# Editing a minibinder against a Phascolarctobacterium phage protein

The surface this binder covers is a sheet of strands bordered by loops. The strands offer valine and aromatic side chains, while the loops are rich in aspartate and glutamate. The target is a phage protein from Phascolarctobacterium, possibly a single domain of it, and the 72-residue minibinder lays its second and third helices across this patch.

Target sequence: MAGLAKEFEQLGCWESATEEENIVIYGMDFEDEKVFIVFTDDMGKTPVDAKASLVAACYSEDDCFYWGKELENFAAWQHMCNEYKPGSSALLHALEVYELPKNKTK

Starting binder: MSEREMLEYLYEQLSELFEELDEEDEVMRRSVENAMDFVKRYLDSGEEGARRAISPARVSIDRIERRLRRRQ

Backbone model:
Amino acid sequence: MAGLAKEFEQLGCWESATEEENIVIYGMDFEDEKVFIVFTDDMGKTPVDAKASLVAACYSEDDCFYWGKELENFAAWQHMCNEYKPGSSALLHALEVYELPKNKTK
Amino acid sequence: MSEREMLEYLYEQLSELFEELDEEDEVMRRSVENAMDFVKRYLDSGEEGARRAISPARVSIDRIERRLRRRQ
């Protein structure tokens, strides 16, 4: 199973190590809103499968947790990044209002 | 371990971290409260959707623990 590092990088995301060995997370800064978004798989680990759920979590610049959001898969995130400029307020808003397709929540 | 059991564990970890935080660390105390509230929504609403809260809880715990270890 191939990793998604190049795909996240192509969309403008940074990557960061975590305390756990072999776990890498991806993120994007939204400077105007003074927050950043972190992406993991649905267990809080490195996203490696483009077809699996992708989870976004929003933090203030000083690491205060604000909200979390489940995305259907990597393609959902990619689609948003094709519509809105990376790091833009419009992209952050699109992510914040995102809703899973109803059939996927079952 | 079920997704619900995992969330209950993460909620307990967040609660323990809150007790370790300095009373003056308003940012991290607020972060823990926000994460606990987020997790509690899924615990109180039933088992469906619990999977959505696992990652934010784990990421929040990791960031809080890093802050606690870096204090000098």
């Amino acid at each position: 199973m191939a990793g998604l590092a190049k795909e996240f990088e192509q969309l403008g995301c940074w990557e960061s190590a975590t305390e756990e060995e072999n776990i890498v997370i991806y993120g994007m800064d939204f400077e105007d809103e003074k927050v950043f978004i972190v992406f993991t798989d649905d267990m809080g680990k490195t996203p490696v499968d483009a077809k699996a759920s992708l989870v976004a979590a929003c933090y203030s610049e000083d690491d205060c947790f604000y909200w979390g959001k489940e995305l259907e898969n990597f393609a959902a995130w990619q689609h948003m990044c094709n519509e809105y400029k990376p790091g833009s307020s419009a992209l952050l808003h699109a992510l914040e209002v995102y809703e899973l397709p109803k059939n996927k929540t079952k | 371990m079920s997704e619900r059991e995992m969330l209950e564990y993460l909620y307990e970890q967040l609660s323990e971290l809150f007790e370790e935080l300095d009373e003056e660390d308003e940012v991290m105390r607020r972060s823990v409260e926000n994460a606990m509230d987020f997790v509690k929504r899924y615990l109180d609403s039933g088992e469906e959707g619990a999977r959505r809260a696992i990652s934010p809880a784990r990421v929040s715990i990791d960031r809080i623990e890093r802050r606690l270890r870096r204090r000098q």

Every structure and outcome here is computed, not measured. Each design is compared with its parent, the best design up to that point. Edits always refer to binder residues.

## Asparagine 34 to glutamine, arginine 52 to lysine

Is this variant predicted to bind the target worse?

Result: Yes, worse. On helix 2, the binder's Asn34 rests on target Phe65 and hydrogen-bonds to its backbone, whereas the longer glutamine only grazes it. On helix 3, lysine gives up the salt bridge that Arg52 makes with target Glu70. Either loss could be responsible.

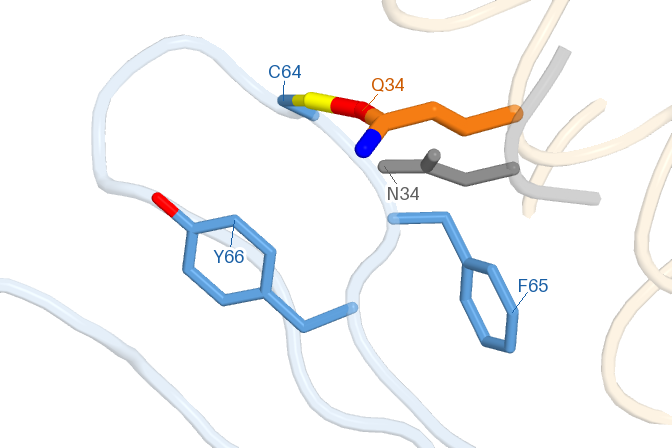
Asparagine 34 to glutamine near target Cys64, Phe65 and Tyr66, with the old side chain gray, the new one orange and target residues blue. Throughout, dashed lines are the polar contacts of just the one model drawn; the discussion ignores those that don't recur across predictions.

## Aspartate 62 to phenylalanine

Say we put phenylalanine at this helix 3 position. Is the prediction a gain, a loss or no real change?

Result: A large loss. The binder's Asp62 lies against target Glu19, but the ring only brushes target Thr18. The binder's Arg66 also loses its hydrogen bond to the backbone of target Ala17. A bulky, oily group probably suits this polar edge poorly.

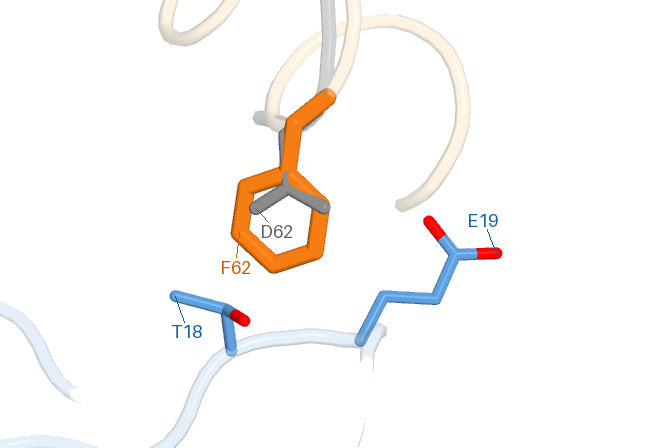
Aspartate 62 to phenylalanine beside target Thr18 and Glu19.

## Asparagine 34 to tryptophan

How does this edit affect predicted binding?

Result: Negatively, by a wide margin. Tryptophan leans on target Cys64 and Tyr66 but forfeits the hydrogen bond to the target's Phe65 backbone. Glutamine loses that bond too, which suggests that asparagine's short amide has just the reach needed here.

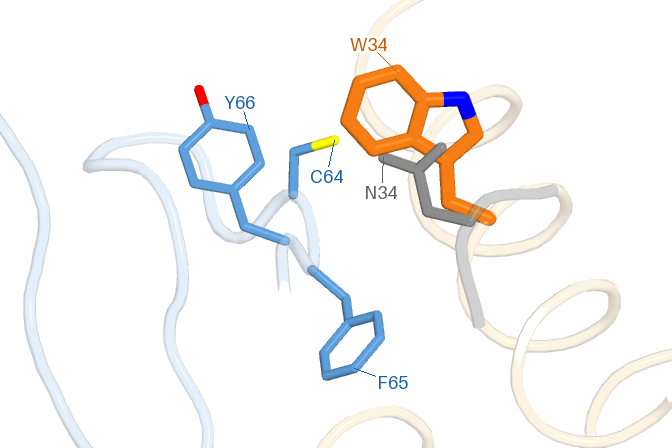
Asparagine 34 to tryptophan with target Cys64, Phe65 and Tyr66.

## Alanine 35 to arginine

What is the expected binding outcome relative to the parent?

Result: Likely much impaired. The binder's Ala35, on helix 2, sits at the fringe of target Phe65. With arginine there, the complex has no reliable predicted arrangement, so its contacts cannot be read. A long, charged side chain may simply not fit.

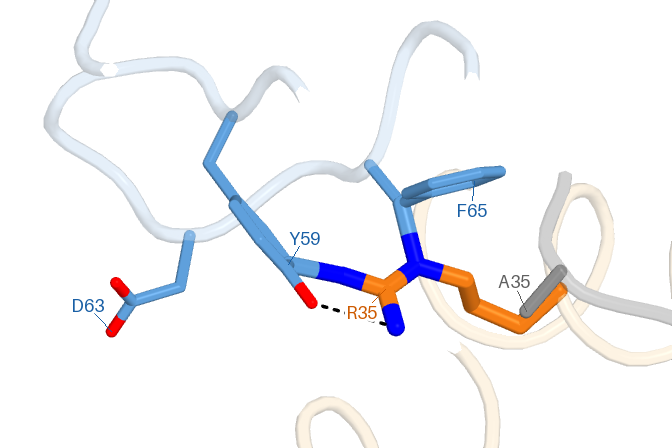
Alanine 35 to arginine with target Tyr59, Asp63 and Phe65.

## Isoleucine 54 to valine

How does this edit rate for predicted binding?

Result: Harmful, most likely. Both side chains reach from helix 3 to target Met43, so the contacts offer no clear explanation. Valine is one carbon smaller and may cover the methionine less fully.

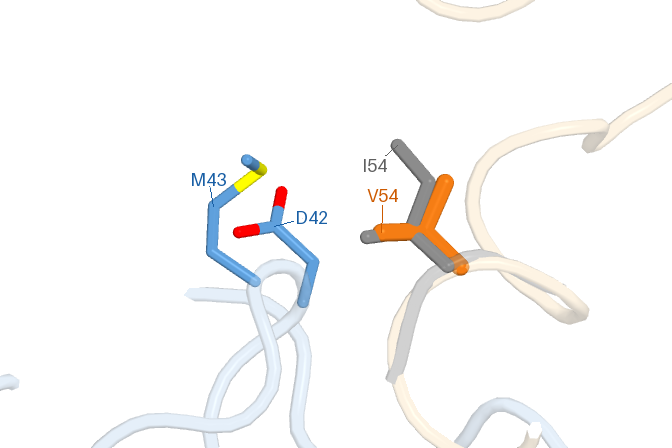
Isoleucine 54 to valine near target Asp42 and Met43.

## Arginine 63 to phenylalanine

Is the phenylalanine variant expected to bind worse?

Result: No, better. The binder's Arg63, on helix 3, lies against target Phe36, Tyr59 and Asp63, forming a salt bridge with the aspartate. Phenylalanine keeps these neighbors without the charge. A ring plausibly suits the aromatic surroundings well enough to outweigh the lost bridge. This design becomes the parent.

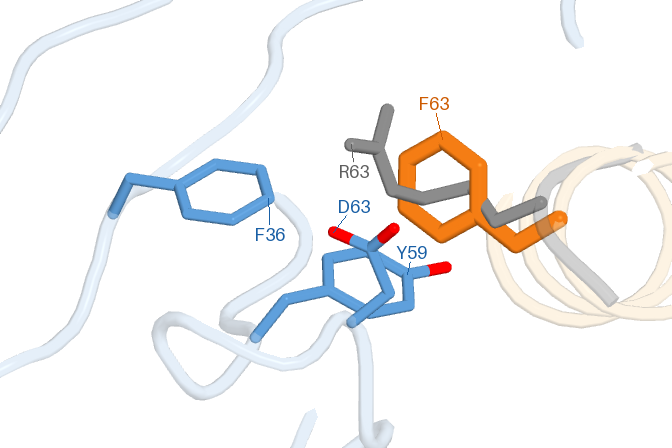
Arginine 63 to phenylalanine with target Phe36, Tyr59 and Asp63.

## Serine 31 to asparagine, phenylalanine 63 to leucine

Suppose we make both edits. Should we expect a gain, a loss or no real change?

Result: A large loss. On helix 2, the binder's Ser31 hydrogen-bonds to the backbone of target Phe65, while asparagine bonds to the backbone of target Asp62 instead. Leucine touches the same residues as the binder's Phe63 but has no flat aromatic face. The two effects cannot be separated.

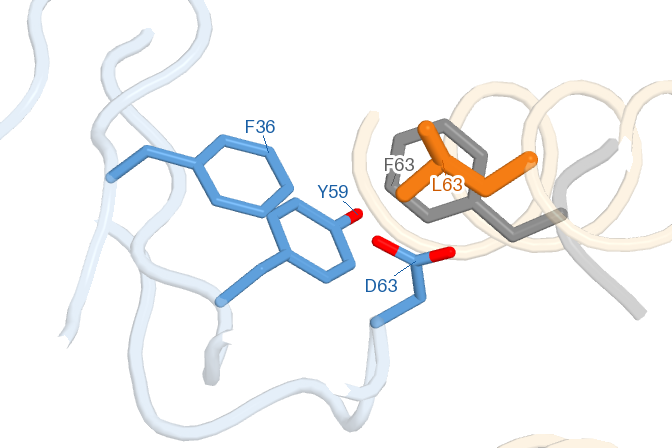
Phenylalanine 63 to leucine with target Phe36, Tyr59 and Asp63.

## Methionine 28 to phenylalanine, arginine 67 to phenylalanine

What does this pair do to modelled binding?

Result: It weakens it greatly. In the parent, Met28 on helix 2 rests on target Asp63, and Arg67 on helix 3 skims target Asp62. Neither new ring finds a lasting contact. The binder shifts, and its Arg51 and Arg52 lose their salt bridges to target Asp42 and Glu70. The acidic loop may offer little to aromatic rings, though neither edit is tested alone.

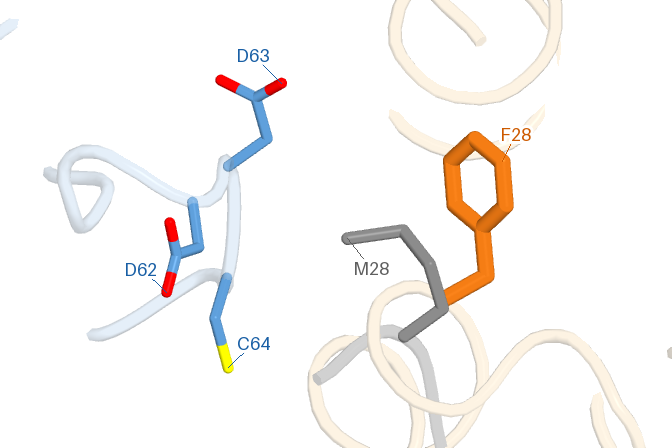
Methionine 28 to phenylalanine near target Asp62, Asp63 and Cys64.

## Valine 27 to methionine, arginine 66 to serine

Where is binding expected to stand against the parent?

Result: Likely impaired. On helix 2, methionine touches target Cys64, where valine touches target Asp62. On helix 3, serine replaces arginine's salt bridge to target Glu19 with a hydrogen bond. Removing a positive charge beside acidic residues is a plausible cost, but the methionine could also contribute.

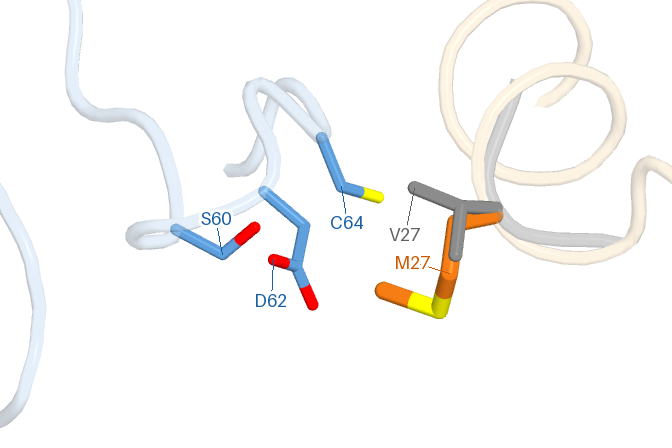
Valine 27 to methionine near target Ser60, Asp62 and Cys64.

## Aspartate 62 to serine

How should we rate this edit's predicted effect?

Result: Neutral, most likely. Serine hydrogen-bonds to the backbone of target Glu19, the residue that aspartate lies against. Together with the phenylalanine design, this suggests that the position needs something small and polar, with or without a charge. The parent keeps aspartate.

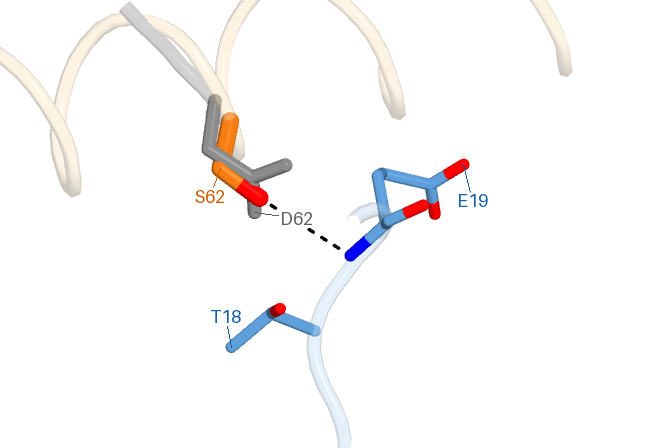
Aspartate 62 to serine beside target Thr18 and Glu19.

## Arginine 67 to glutamate

Is this variant going to bind worse in the prediction?

Result: Yes, worse. The binder's Arg67 makes only glancing contact with target Asp62, and glutamate holds no contact at all. Charge acts at a distance, however, so swapping positive for negative beside an acidic loop may turn attraction into repulsion.

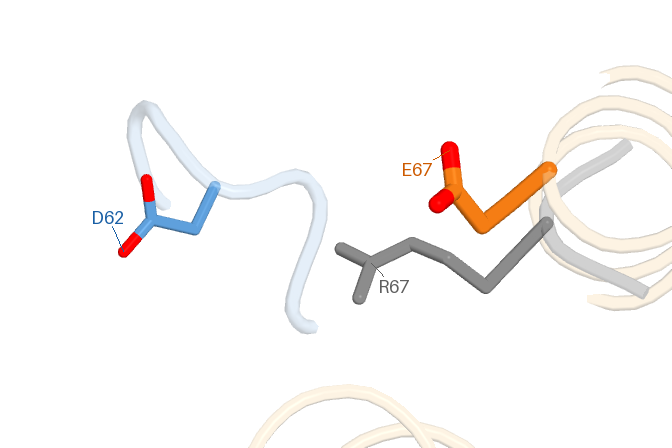
Arginine 67 to glutamate near target Asp62.

## Arginine 51 to histidine

Say we build in this histidine. Does computed binding gain, lose or hold steady?

Result: No real change. Histidine loses the salt bridge to target Asp42, but stays against that residue and adds a hydrogen bond to target Glu70. The exchange seems roughly even, and the parent keeps arginine.

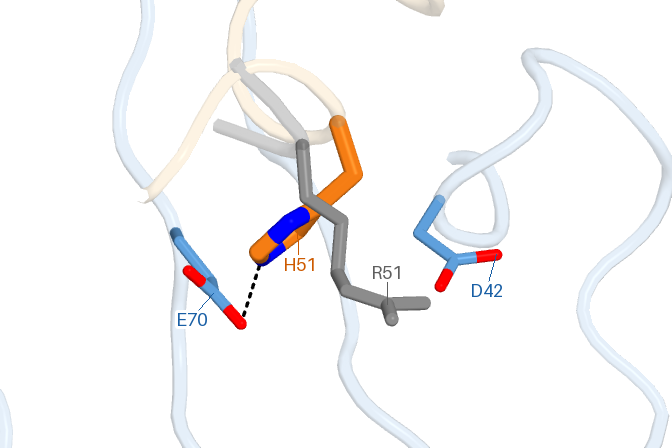
Arginine 51 to histidine with target Asp42 and Glu70.

## Isoleucine 54 to methionine

How is predicted binding affected by methionine here?

Result: Very negatively. Isoleucine's contact with target Met43 disappears, and the binder settles in a different position, losing the salt bridge from its Arg51 to target Asp42. With both the smaller valine and the flexible, unbranched methionine faring worse, isoleucine's particular shape appears to matter.

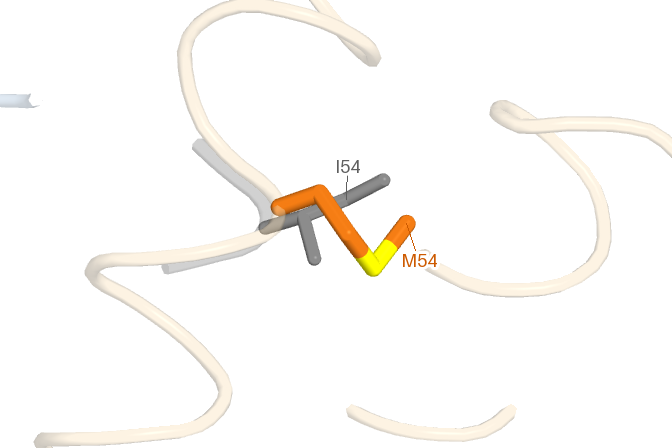
Isoleucine 54 to methionine, with the parent overlaid on the new pose and no target residue near enough to draw.

## Serine 55 to alanine

What outcome is expected for binding, compared with the parent?

Result: Likely comparable. The binder's Ser55, on helix 3, hydrogen-bonds to target Thr40 and touches target Val55. Alanine drops the bond, keeps the valine contact and also meets target Asp42, so the hydroxyl looks dispensable. The edit is not carried forward.

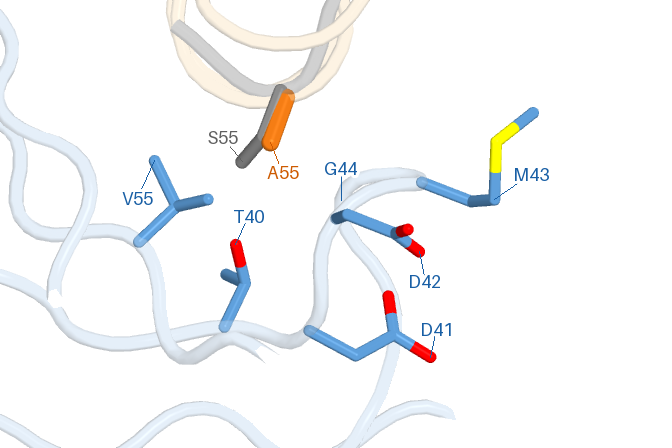
Serine 55 to alanine among target Thr40, Asp42, Met43 and Val55.

## Glutamate 48 to isoleucine

How does this substitution rate in the prediction?

Result: Neutral, most likely. Either side chain, early in helix 3, only grazes Thr105 in the target's tail. The position is probably too peripheral for its chemistry to count for much, and glutamate stays.

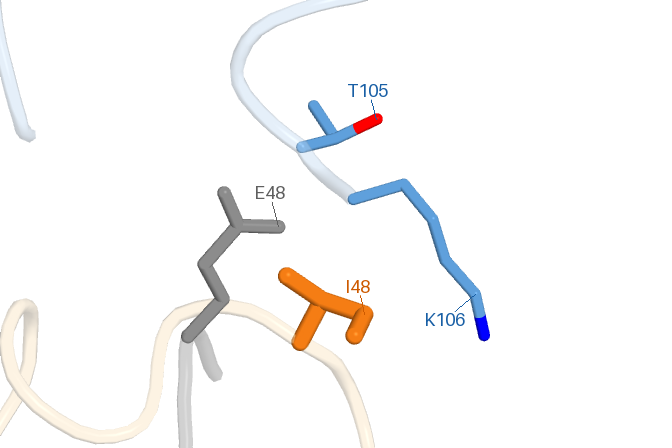
Glutamate 48 to isoleucine near target Thr105 and Lys106.

## Serine 55 to glycine, serine 60 to threonine

Is this variant expected to bind the target worse?

Result: No, better. Glycine gives up the hydrogen bond to target Thr40 and makes only faint contact. Threonine preserves serine's hydrogen bonding to target Tyr59 while adding a methyl group. Elsewhere, the binder's Val59 meets target Val38, and its Arg58 forms a salt bridge with target Glu20. Helix 3 may sit more snugly, but neither edit can claim the credit alone. Both pass into the new parent.

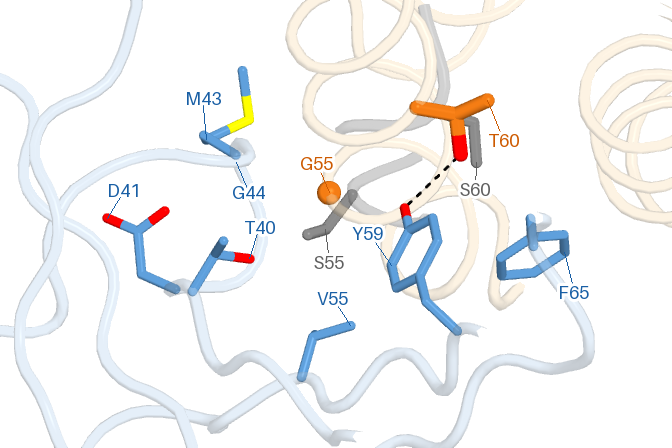
Serine 55 to glycine and serine 60 to threonine, with target residues including Thr40, Val55, Tyr59 and Phe65.

## Glutamate 3 to alanine

Suppose we place alanine at this helix 1 position. Is the forecast a gain, a loss or no real change?

Result: A gain. Neither residue has a stable contact with the target, and although the binder's Ala35 now rests on target Phe65, the contacts do not really explain the result. Shedding a negative charge might help against an acidic partner. This design becomes the parent.

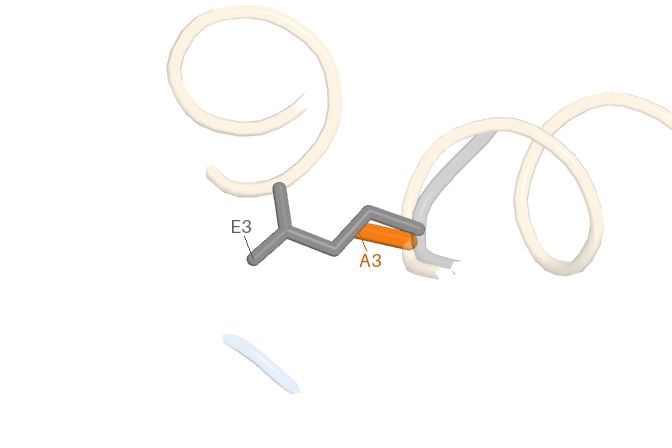
Glutamate 3 to alanine, with no target residue close enough to show.

## Threonine 60 to isoleucine

What happens to predicted binding with isoleucine here?

Result: It suffers badly. Isoleucine is branched like threonine but has no hydroxyl. Hydrogen bonding to target Tyr59 is lost, the side chain lies against target Phe65, and the binder moves. Serine and threonine both make that link to the tyrosine, which probably helps hold helix 3 in place.

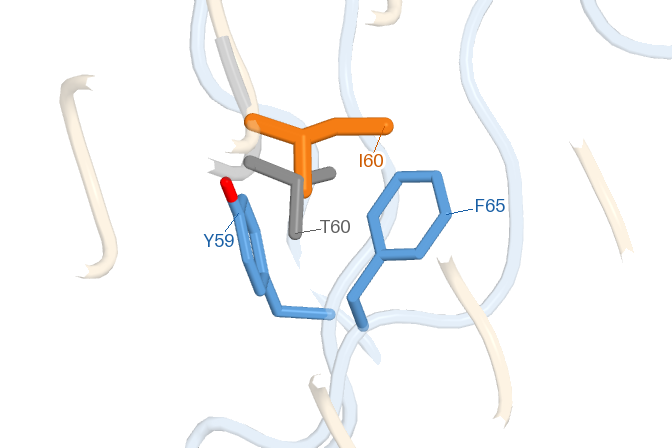
Threonine 60 to isoleucine with target Tyr59 and Phe65, the parent overlaid on the new pose.

## The best design

The best design combines glutamate 3 to alanine, serine 55 to glycine, serine 60 to threonine and arginine 63 to phenylalanine. It is predicted to bind far better than the starting binder, with a confidently modelled interface.

Final binder: MSAREMLEYLYEQLSELFEELDEEDEVMRRSVENAMDFVKRYLDSGEEGARRAIGPARVTIDFIERRLRRRQ

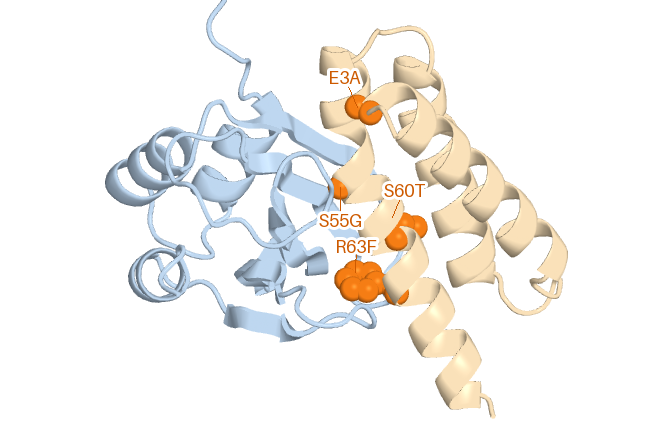
The whole final complex, with the target pale blue, the binder pale orange and the side chains that differ from the start as orange spheres.

## What this target wants

Along binder helix 3, the predictions favor phenylalanine at 63, against target Ile25, Phe36 and Tyr59, and a small hydroxyl side chain at 60 to hydrogen-bond with that tyrosine. They favor isoleucine at 54, on target Met43. Position 55 can do without its hydroxyl, and glycine there does well alongside threonine at 60. The binder's Pro56 and Val59, never edited, complete the nonpolar contact with the strands.

On helix 2, the favored residues are compact: asparagine at 34, alanine at 35 and, less certainly, serine at 31. The asparagine and serine both hydrogen-bond to the backbone of target Phe65.

Around the acidic rim, the predictions favor keeping binder Arg67 and probably Arg52 and Arg66, though those two are changed only in pairs. Position 51 accepts histidine, and 62 accepts aspartate or serine. The changes to avoid are larger side chains at binder positions 34, 35 and 62, a purely oily one at 60, and added negative charge facing the target's acidic loops.